Side-chain swaps in a minibinder against a Tegunavirus Acb2/Tad1 domain

The target was an Acb2/Tad1 hairpin domain-containing protein from Tegunavirus, and the sequence used may be just one domain of it. The binder was an 87-residue helical miniprotein.

Target sequence: MIEDIKGYKPHTDQKIETVNRIKSLEVELDKLFTEIETELVNEWSIIHAMDESPEADAAFDDNSERYRQVATAKERLKEASMWACRAVFRPTESY

Starting binder: SEKHKNFNRILRAVEKEAKKELEGVNSEEEADAVLAKYRAKLQSILAELAPGLTDDELDDFQLYIGISVAQLKQFADKVLAAKRAAQ

Structure prediction before any mutation:
């Protein structure tokens, strides 16, 4: 029966749509994180042009930590997307 | 910590050398060779420091090397893109 076929398949189609939305949002957020990285590299270049000083040292340390934070955010975003997609396609017996 | 500040000063000095050399590259192959050279230099410096470091400090400094090379790579990509646009 057509409705039996639809009832059998609707959750699969919804699962595919949900995964596609997760990956689309991951791409958009990764683009924003990359924009932040690019600005940090621009600042990095400016800091490298500064004369040696305690101020330049502090700016370099801050820039390096901020770059590390964004790189970590990008890594965690990939992990979050991966786990969310796995949860969509691998339901447990309960929730 | 004082060890973290000292290593970051070493990174900054090496990055200045690498950045200057990358400004002169004209191809991805040349850029990759410079990046590989500076990664190897940073790894060699870390190896000399390693006997005085804890495992956590080693892990931190390996991460800092990775960040340094990633920033240099992005800089190299900008240099090459600018040179292609000028052709």
């Amino acid at each position: 029966m057509i409705e039996d076929i639809k009832g059998y398949k609707p959750h699969t189609d919804q699962k595919i749509e949900t995964v596609n939305r997760i990956k689309s949002l991951e791409v958009e957020l990764d683009k924003l994180f990359t924009e932040i990285e690019t600005e940090l590299v621009n600042e990095w270049s400016i800091i490298h042009a500064m004369d040696e000083s305690p101020e330049a040292d502090a700016a370099f340390d801050d820039n390096s930590e901020r770059y590390r934070q964004v790189a970590t955010a990008k890594e965690r975003l990939k992990e979050a997307s991966m786990w969310a997609c796995r949860a969509v396609f691998r339901p447990t017996e309960s929730y | 910590s004082e060890k973290h500040k000292n290593f970051n000063r070493i990174l900054r000095a090496v990055e200045k050398e690498a950045k200057k050399e990358l400004e002169g590259v004209n191809s991805e192959e040349e850029a990759d060779a410079v990046l590989a050279k500076y990664r190897a230099k940073l790894q060699s410096i870390l190896a000399e420091l390693a006997p005085g470091l804890t495992d956590d400090e080693l892990d931190d400094f390996q991460l800092y090397i990775g960040i340094s090379v990633a920033q240099l790579k992005q800089f190299a990509d900008k240099v090459l893109a600018a040179k292609r646009a000028a052709q």

The site ran from E37 to R68 of the target, covering two helical stretches and the loop from M50 to S53 between them. It offered aromatic surfaces at W44, H48, F60 and Y67, along with acidic residues including E37, E52, D57 and D61. The binder faced it with helices 1 and 3.

Nothing here was measured experimentally; all structures and binding effects were computed predictions. Each mutant was built on the current lead, meaning the best design up to that point, and compared with it.

1. The swap F75→Y altered a residue in binder helix 3 that rested against target W44. Set against the current lead, the mutant was indistinguishable in predicted binding, and the swap was not kept. Tyrosine rested on W44 too, so the ring apparently did the same job with or without a hydroxyl.

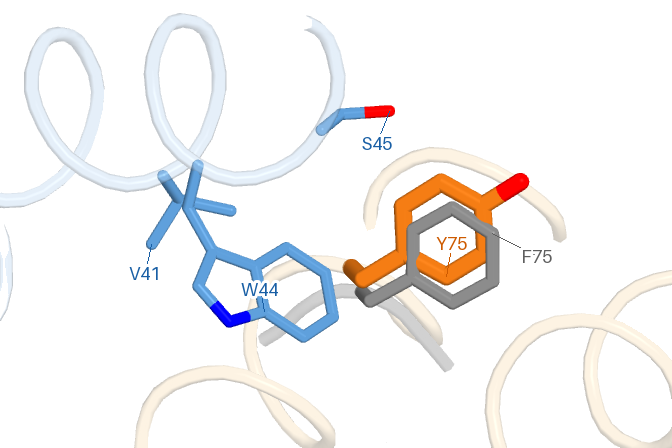
F75→Y beside target V41, W44 and S45, with the old side chain gray, the new one orange and target residues blue. Only one of the repeated predictions is pictured each time, with dashes for its possible hydrogen bonds; the text counts only contacts that most of the models share.

2. R12→A and K16→M were made together in binder helix 1. R12 had lain against target H48, A56 and F60 and formed a salt bridge with D57, while K16 had touched H48. Given both swaps, the binder was expected to bind worse, and they were dropped. No reliable pose emerged. Losing arginine's reach and two positive charges near an acidic surface could explain this, but neither swap could be blamed individually.

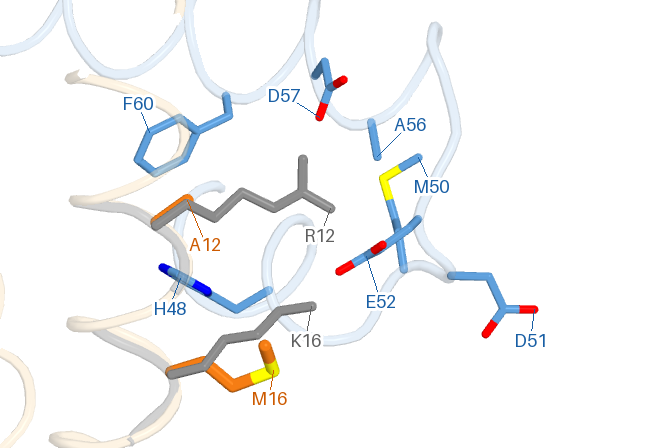
R12→A and K16→M laid onto the earlier design's pose, near target H48, A56, D57 and F60.

3. E15→M replaced a helix 1 glutamate that hydrogen-bonded to target W44 and H48 and lay against both rings and F60. Computationally, the mutant bound less favorably than the current lead, which stayed in place. Its position on the target was uncertain. Methionine has similar length but is a poor partner for ring NH groups, suggesting that the carboxylate mattered.

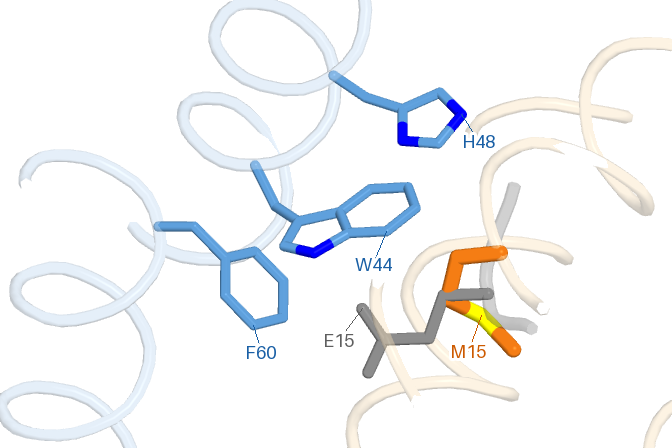
E15→M with target W44, H48 and F60.

4. F75→V put a small, branched side chain where the binder's phenylalanine had met target W44. With valine introduced, predicted affinity held steady, and the lead was unchanged. Valine made no consistent target contact, and the pose shifted: binder L11 reached W44, and K5 replaced R9 and R12 as the salt-bridge partner of target D57. The ring seemed dispensable here, perhaps because the binder could resettle.

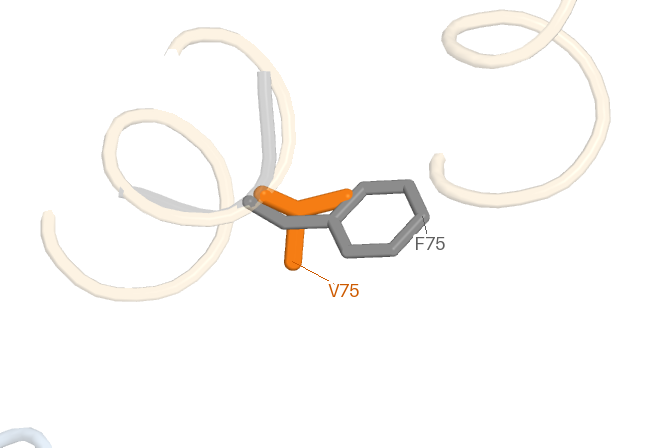
F75→V with the old binder laid onto the new pose, where no target residue was close enough to draw.

5. E15→V shortened the binder residue that hydrogen-bonded to target W44 and H48. Applied to the current lead, it disfavored binding in the prediction and was discarded. The complex could not be modelled with confidence. Valine, like methionine, offers no replacement for the carboxylate, and it also suits a helix less well.

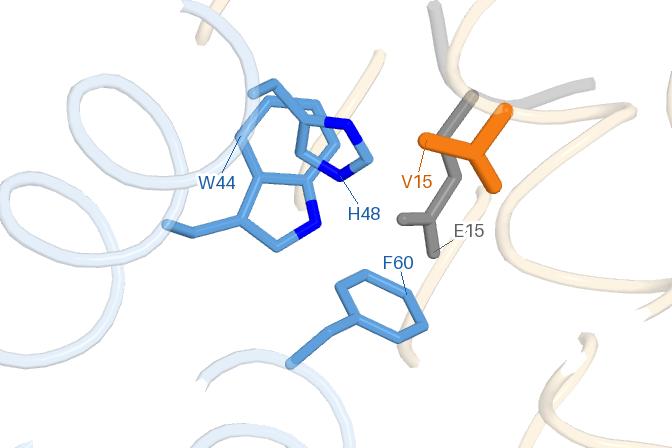
E15→V with target W44, H48 and F60.

6. R12→D reversed the charge of the binder arginine that paired with target D57 and covered H48, A56 and F60. The mutant was predicted to stick far worse than the current lead and was set aside. Again there was no dependable pose. A short acid near target D57 and E52 probably brought repulsion on top of the lost reach that alanine would also have caused.

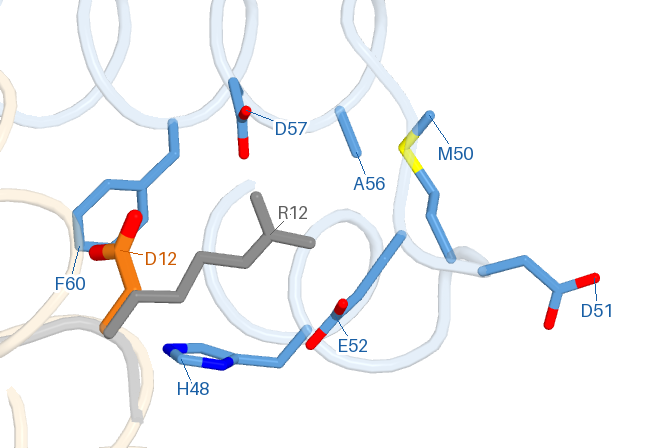
R12→D laid onto the earlier design's pose, near target H48, E52, D57 and F60.

7. Q71→K changed a helix 3 glutamine that lay against target W44 and Y67 and hydrogen-bonded to W44 and N63. Compared with the current lead, its computed binding was superior, and this mutant became the lead. Lysine gave up the hydrogen bond to W44 but kept the other contacts and added V41. Binder L11 also reached target F60. Lysine's flexible carbon chain probably fitted between the aromatic rings while delivering its amine to N63.

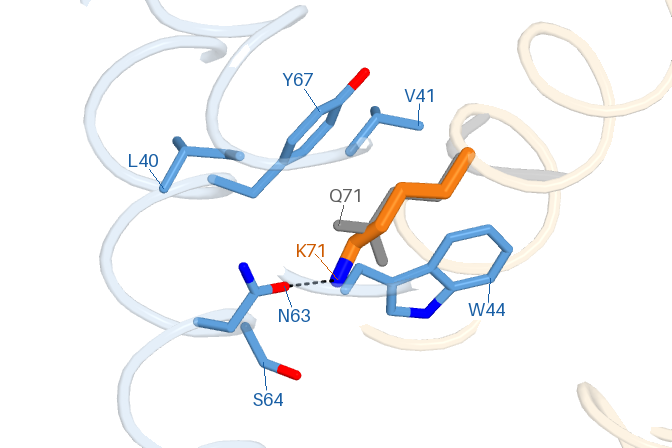
Q71→K among target V41, W44, N63, S64 and Y67.

8. Y64→R and K78→Q were combined in binder helix 3. Y64 had made no lasting target contact, and K78 had hydrogen-bonded to target N42. With this pair, the binder was expected to bind better, so both were carried forward alongside K71. R64 likewise had no stable partner, and Q78 kept the bond to N42. Elsewhere, binder K71 gained a hydrogen bond to target S64, while helix 1 lost some packing on H48. These contacts did not clearly explain the gain, and neither swap could take sole credit.

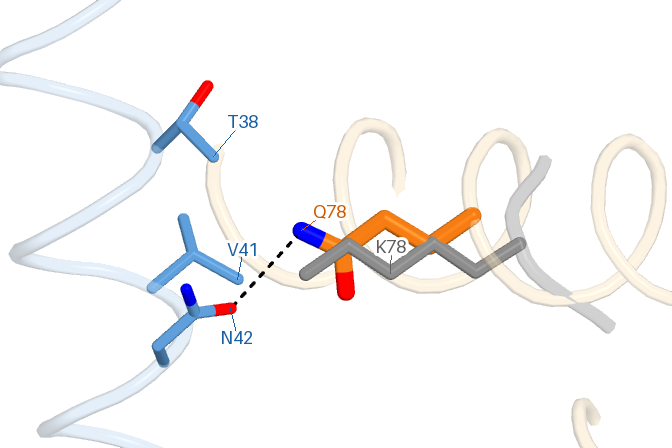
K78→Q beside target T38, V41 and N42.

9. K71→E reversed the charge of the binder lysine that touched target V41, W44 and Y67 and hydrogen-bonded to N63 and S64. In the computation, this mutant compared unfavorably with the current lead, so lysine stayed. The pose shifted, and glutamate bonded to target S45, still touching V41 and W44 but leaving Y67, N63 and S64. Their pocket apparently preferred a hydrogen-bond donor to an acid.

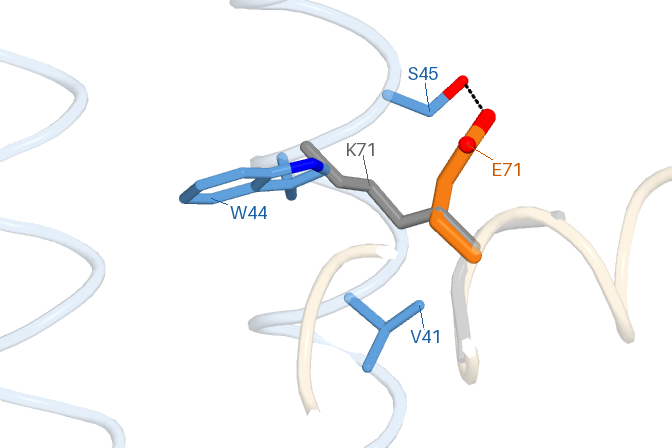
K71→E near target V41, W44 and S45, with the old binder laid onto the new pose.

10. K19→F placed a ring in binder helix 1 where lysine had leaned on target W44 and S45. With phenylalanine introduced, predicted affinity fell sharply, and the swap was rejected. The ring touched only W44, and binder Q78 lost its bond to target N42. A rigid, nonpolar group probably suited this partly polar edge less well than lysine, which had hydrogen-bonded to S45 in some earlier models.

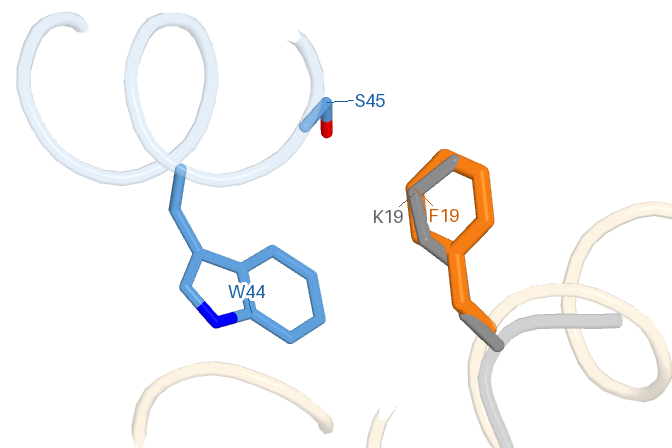
K19→F beside target W44 and S45.

11. K71→I put a branched hydrocarbon in place of the binder lysine that reached past target W44 and Y67 to N63 and S64. Applied to the current lead, it strongly disfavored modelled binding and was not retained. No convincing pose was found. Isoleucine is bulky near the backbone and has no polar tip, so it probably fitted poorly and left those hydrogen bonds unmade.

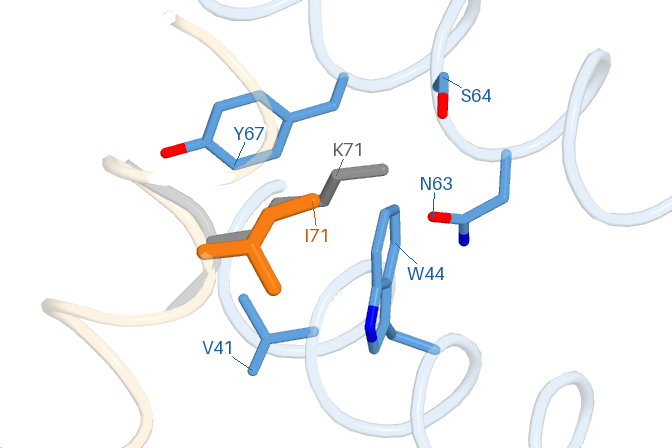
K71→I among target V41, W44, N63, S64 and Y67.

12. L63→A and F75→V trimmed two residues of binder helix 3, which had rested on target R68 and W44, respectively. This mutant was predicted to hold the target far less well than the current lead, and neither swap was kept. Alanine lost touch with R68, although valine still met W44. Binder K71 and Q78 also lost their bonds to target S64 and N42. Since F75→V alone had been neutral, suspicion fell on L63→A, but that earlier comparison used a different lead, and the swaps may have interacted.

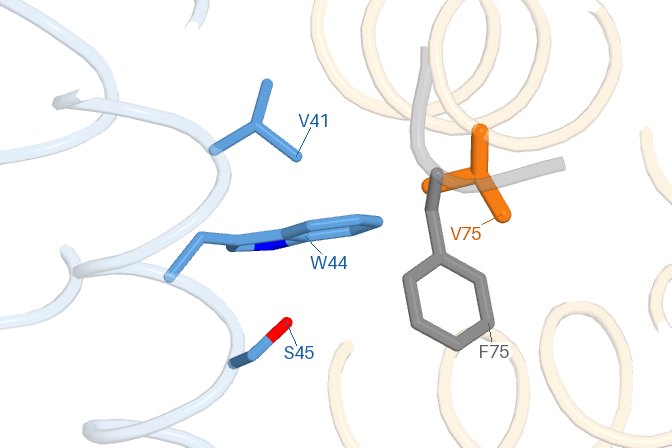
F75→V beside target V41, W44 and S45.

13. Q78→W enlarged the helix 3 residue that hydrogen-bonded to target N42. Set against the current lead, the mutant showed about the same predicted binding, so glutamine remained. Tryptophan spread over target T38, V41 and N42 without the hydrogen bond. Meanwhile, binder R12 lost target H48, A56 and D57, and R9 gained a salt bridge to E52. The gains and losses may have cancelled.

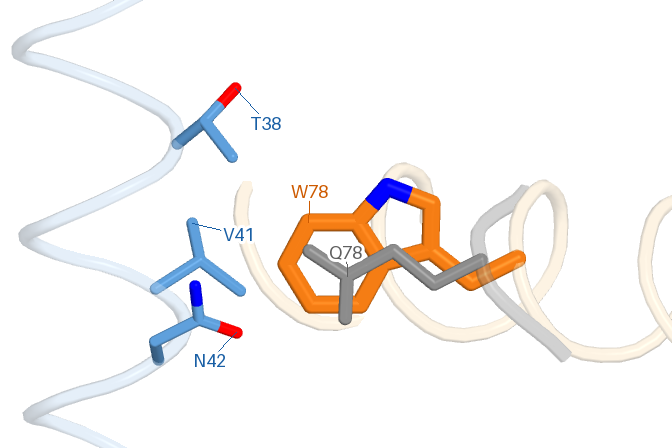
Q78→W against target T38, V41 and N42.

14. E15→L replaced the binder glutamate that bonded to target W44 and H48 and packed against W44 and F60. Given leucine, the binder was expected to bind far worse, and the lead stood. Leucine preserved the packing but made neither hydrogen bond. Together with methionine and valine, it suggested that hydrophobic contact could not substitute for an acceptor facing these rings.

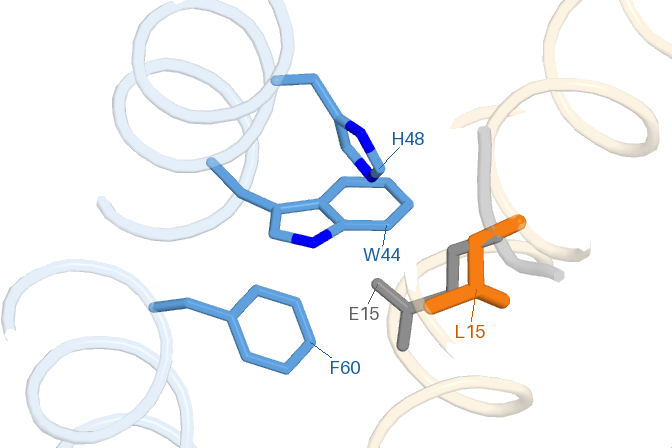
E15→L with target W44, H48 and F60.

15. K71→H put a ring where the binder's lysine ran along target V41, W44 and Y67 toward N63 and S64. Computationally, the mutant bound much less favorably than the current lead and was discarded. Histidine kept all of these partners except S64, and binder R12 lost target A56 and D57. The contacts hardly explained so large a drop, though histidine's rigidity and usual lack of charge may have contributed.

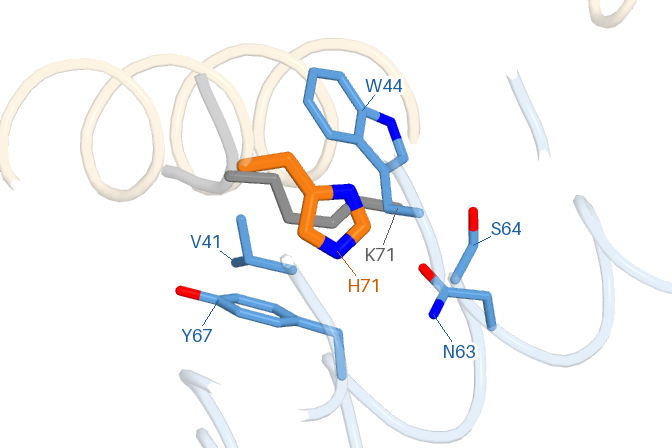
K71→H among target V41, W44, N63, S64 and Y67.

16. K71→G removed the binder side chain lodged among target V41, W44 and Y67, along with its bonds to N63 and S64. With glycine introduced, computed affinity fell, and lysine was retained. The pose shifted, and glycine only grazed target V41 and S45. The penalty was milder than for isoleucine or histidine, perhaps because a gap let the binder resettle whereas ill-fitting bulk did not.

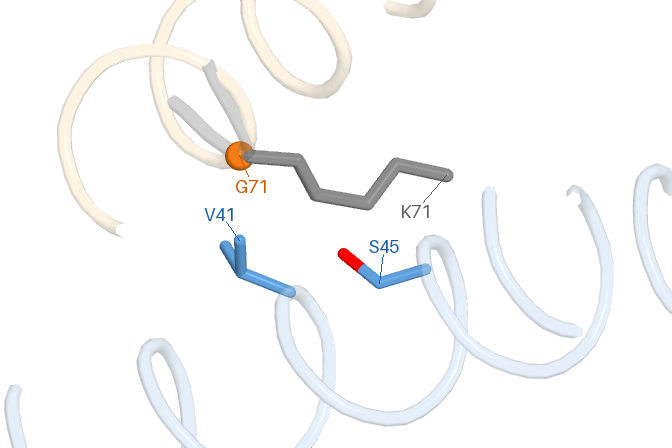
K71→G near target V41 and S45, with the old binder laid onto the new pose.

17. H4→K changed a residue near the start of binder helix 1 that had no consistent target contact. Applied to the current lead, it favored predicted binding and was kept. Lysine lay against target D61 and formed a salt bridge with it. Binder K5 reached target D57 and R9 paired with E52, while R12 let go of H48, A56 and D57. A longer, positive side chain probably helped by engaging an acid at the rim of the site.

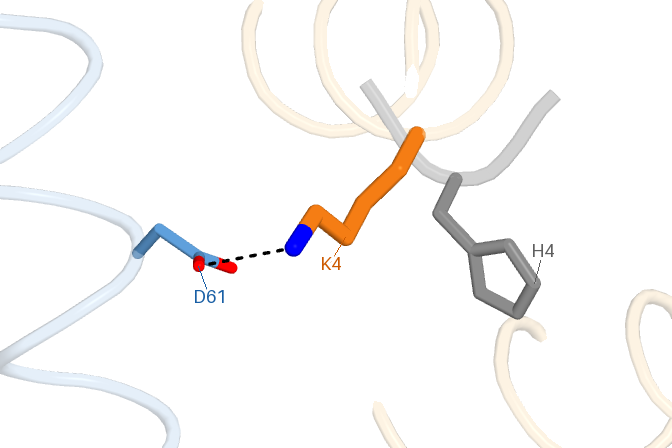
H4→K beside target D61.

The best design overall carried H4→K, Y64→R, Q71→K and K78→Q. It was predicted to bind far better than the starting binder, with a confidently modelled interface.

Final binder: SEKKKNFNRILRAVEKEAKKELEGVNSEEEADAVLAKYRAKLQSILAELAPGLTDDELDDFQLRIGISVAKLKQFADQVLAAKRAAQ

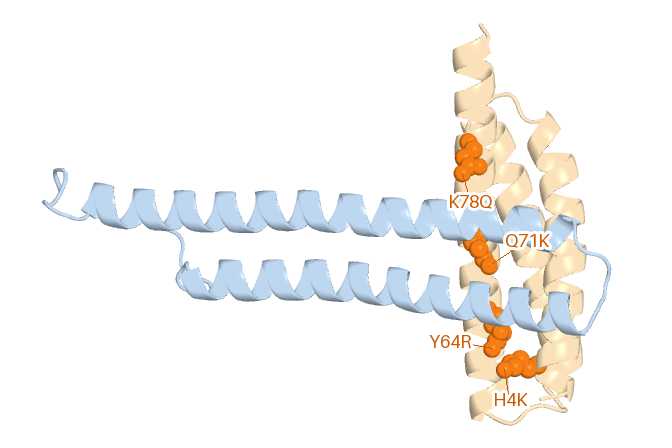
The whole final complex, with the target pale blue, the binder pale orange and side chains that differ from the start as orange spheres.

The predictions favored two kinds of polar side chain around the target's W44. Binder position 15 wanted glutamate, accepting hydrogen bonds from W44 and H48, over any hydrophobic residue tried. Position 71 wanted lysine, whose slender chain lay along target V41, W44 and Y67 and whose tip reached N63. Glutamine there was less favorable, as were an acid or glycine, and isoleucine and histidine were especially costly.

The predictions also favored long, positive side chains facing the target's acidic patch. In the final model, binder K4 and R64 paired with target D61, and R9 with E52 and D57. Binder R12 lay on target F60 and bonded to the backbone of I47 and M50, so its original salt bridge seemed optional, although aspartate at that position was strongly disfavored. Binder position 19 was better served by lysine, bonding to target S45 and H48, than by phenylalanine.

Binder L63, resting on target R68, looked worth preserving, though it was never changed alone. Binder I67, A70, L72 and Q74 completed the helix 3 face but went untested. Positions 75 and 78 tolerated the single swaps tried and made no steady contact in the final model. Overall, the predictions favored flexible side chains with well-placed polar tips, and argued against trading them for hydrophobic bulk simply because the target's aromatic rings were nearby.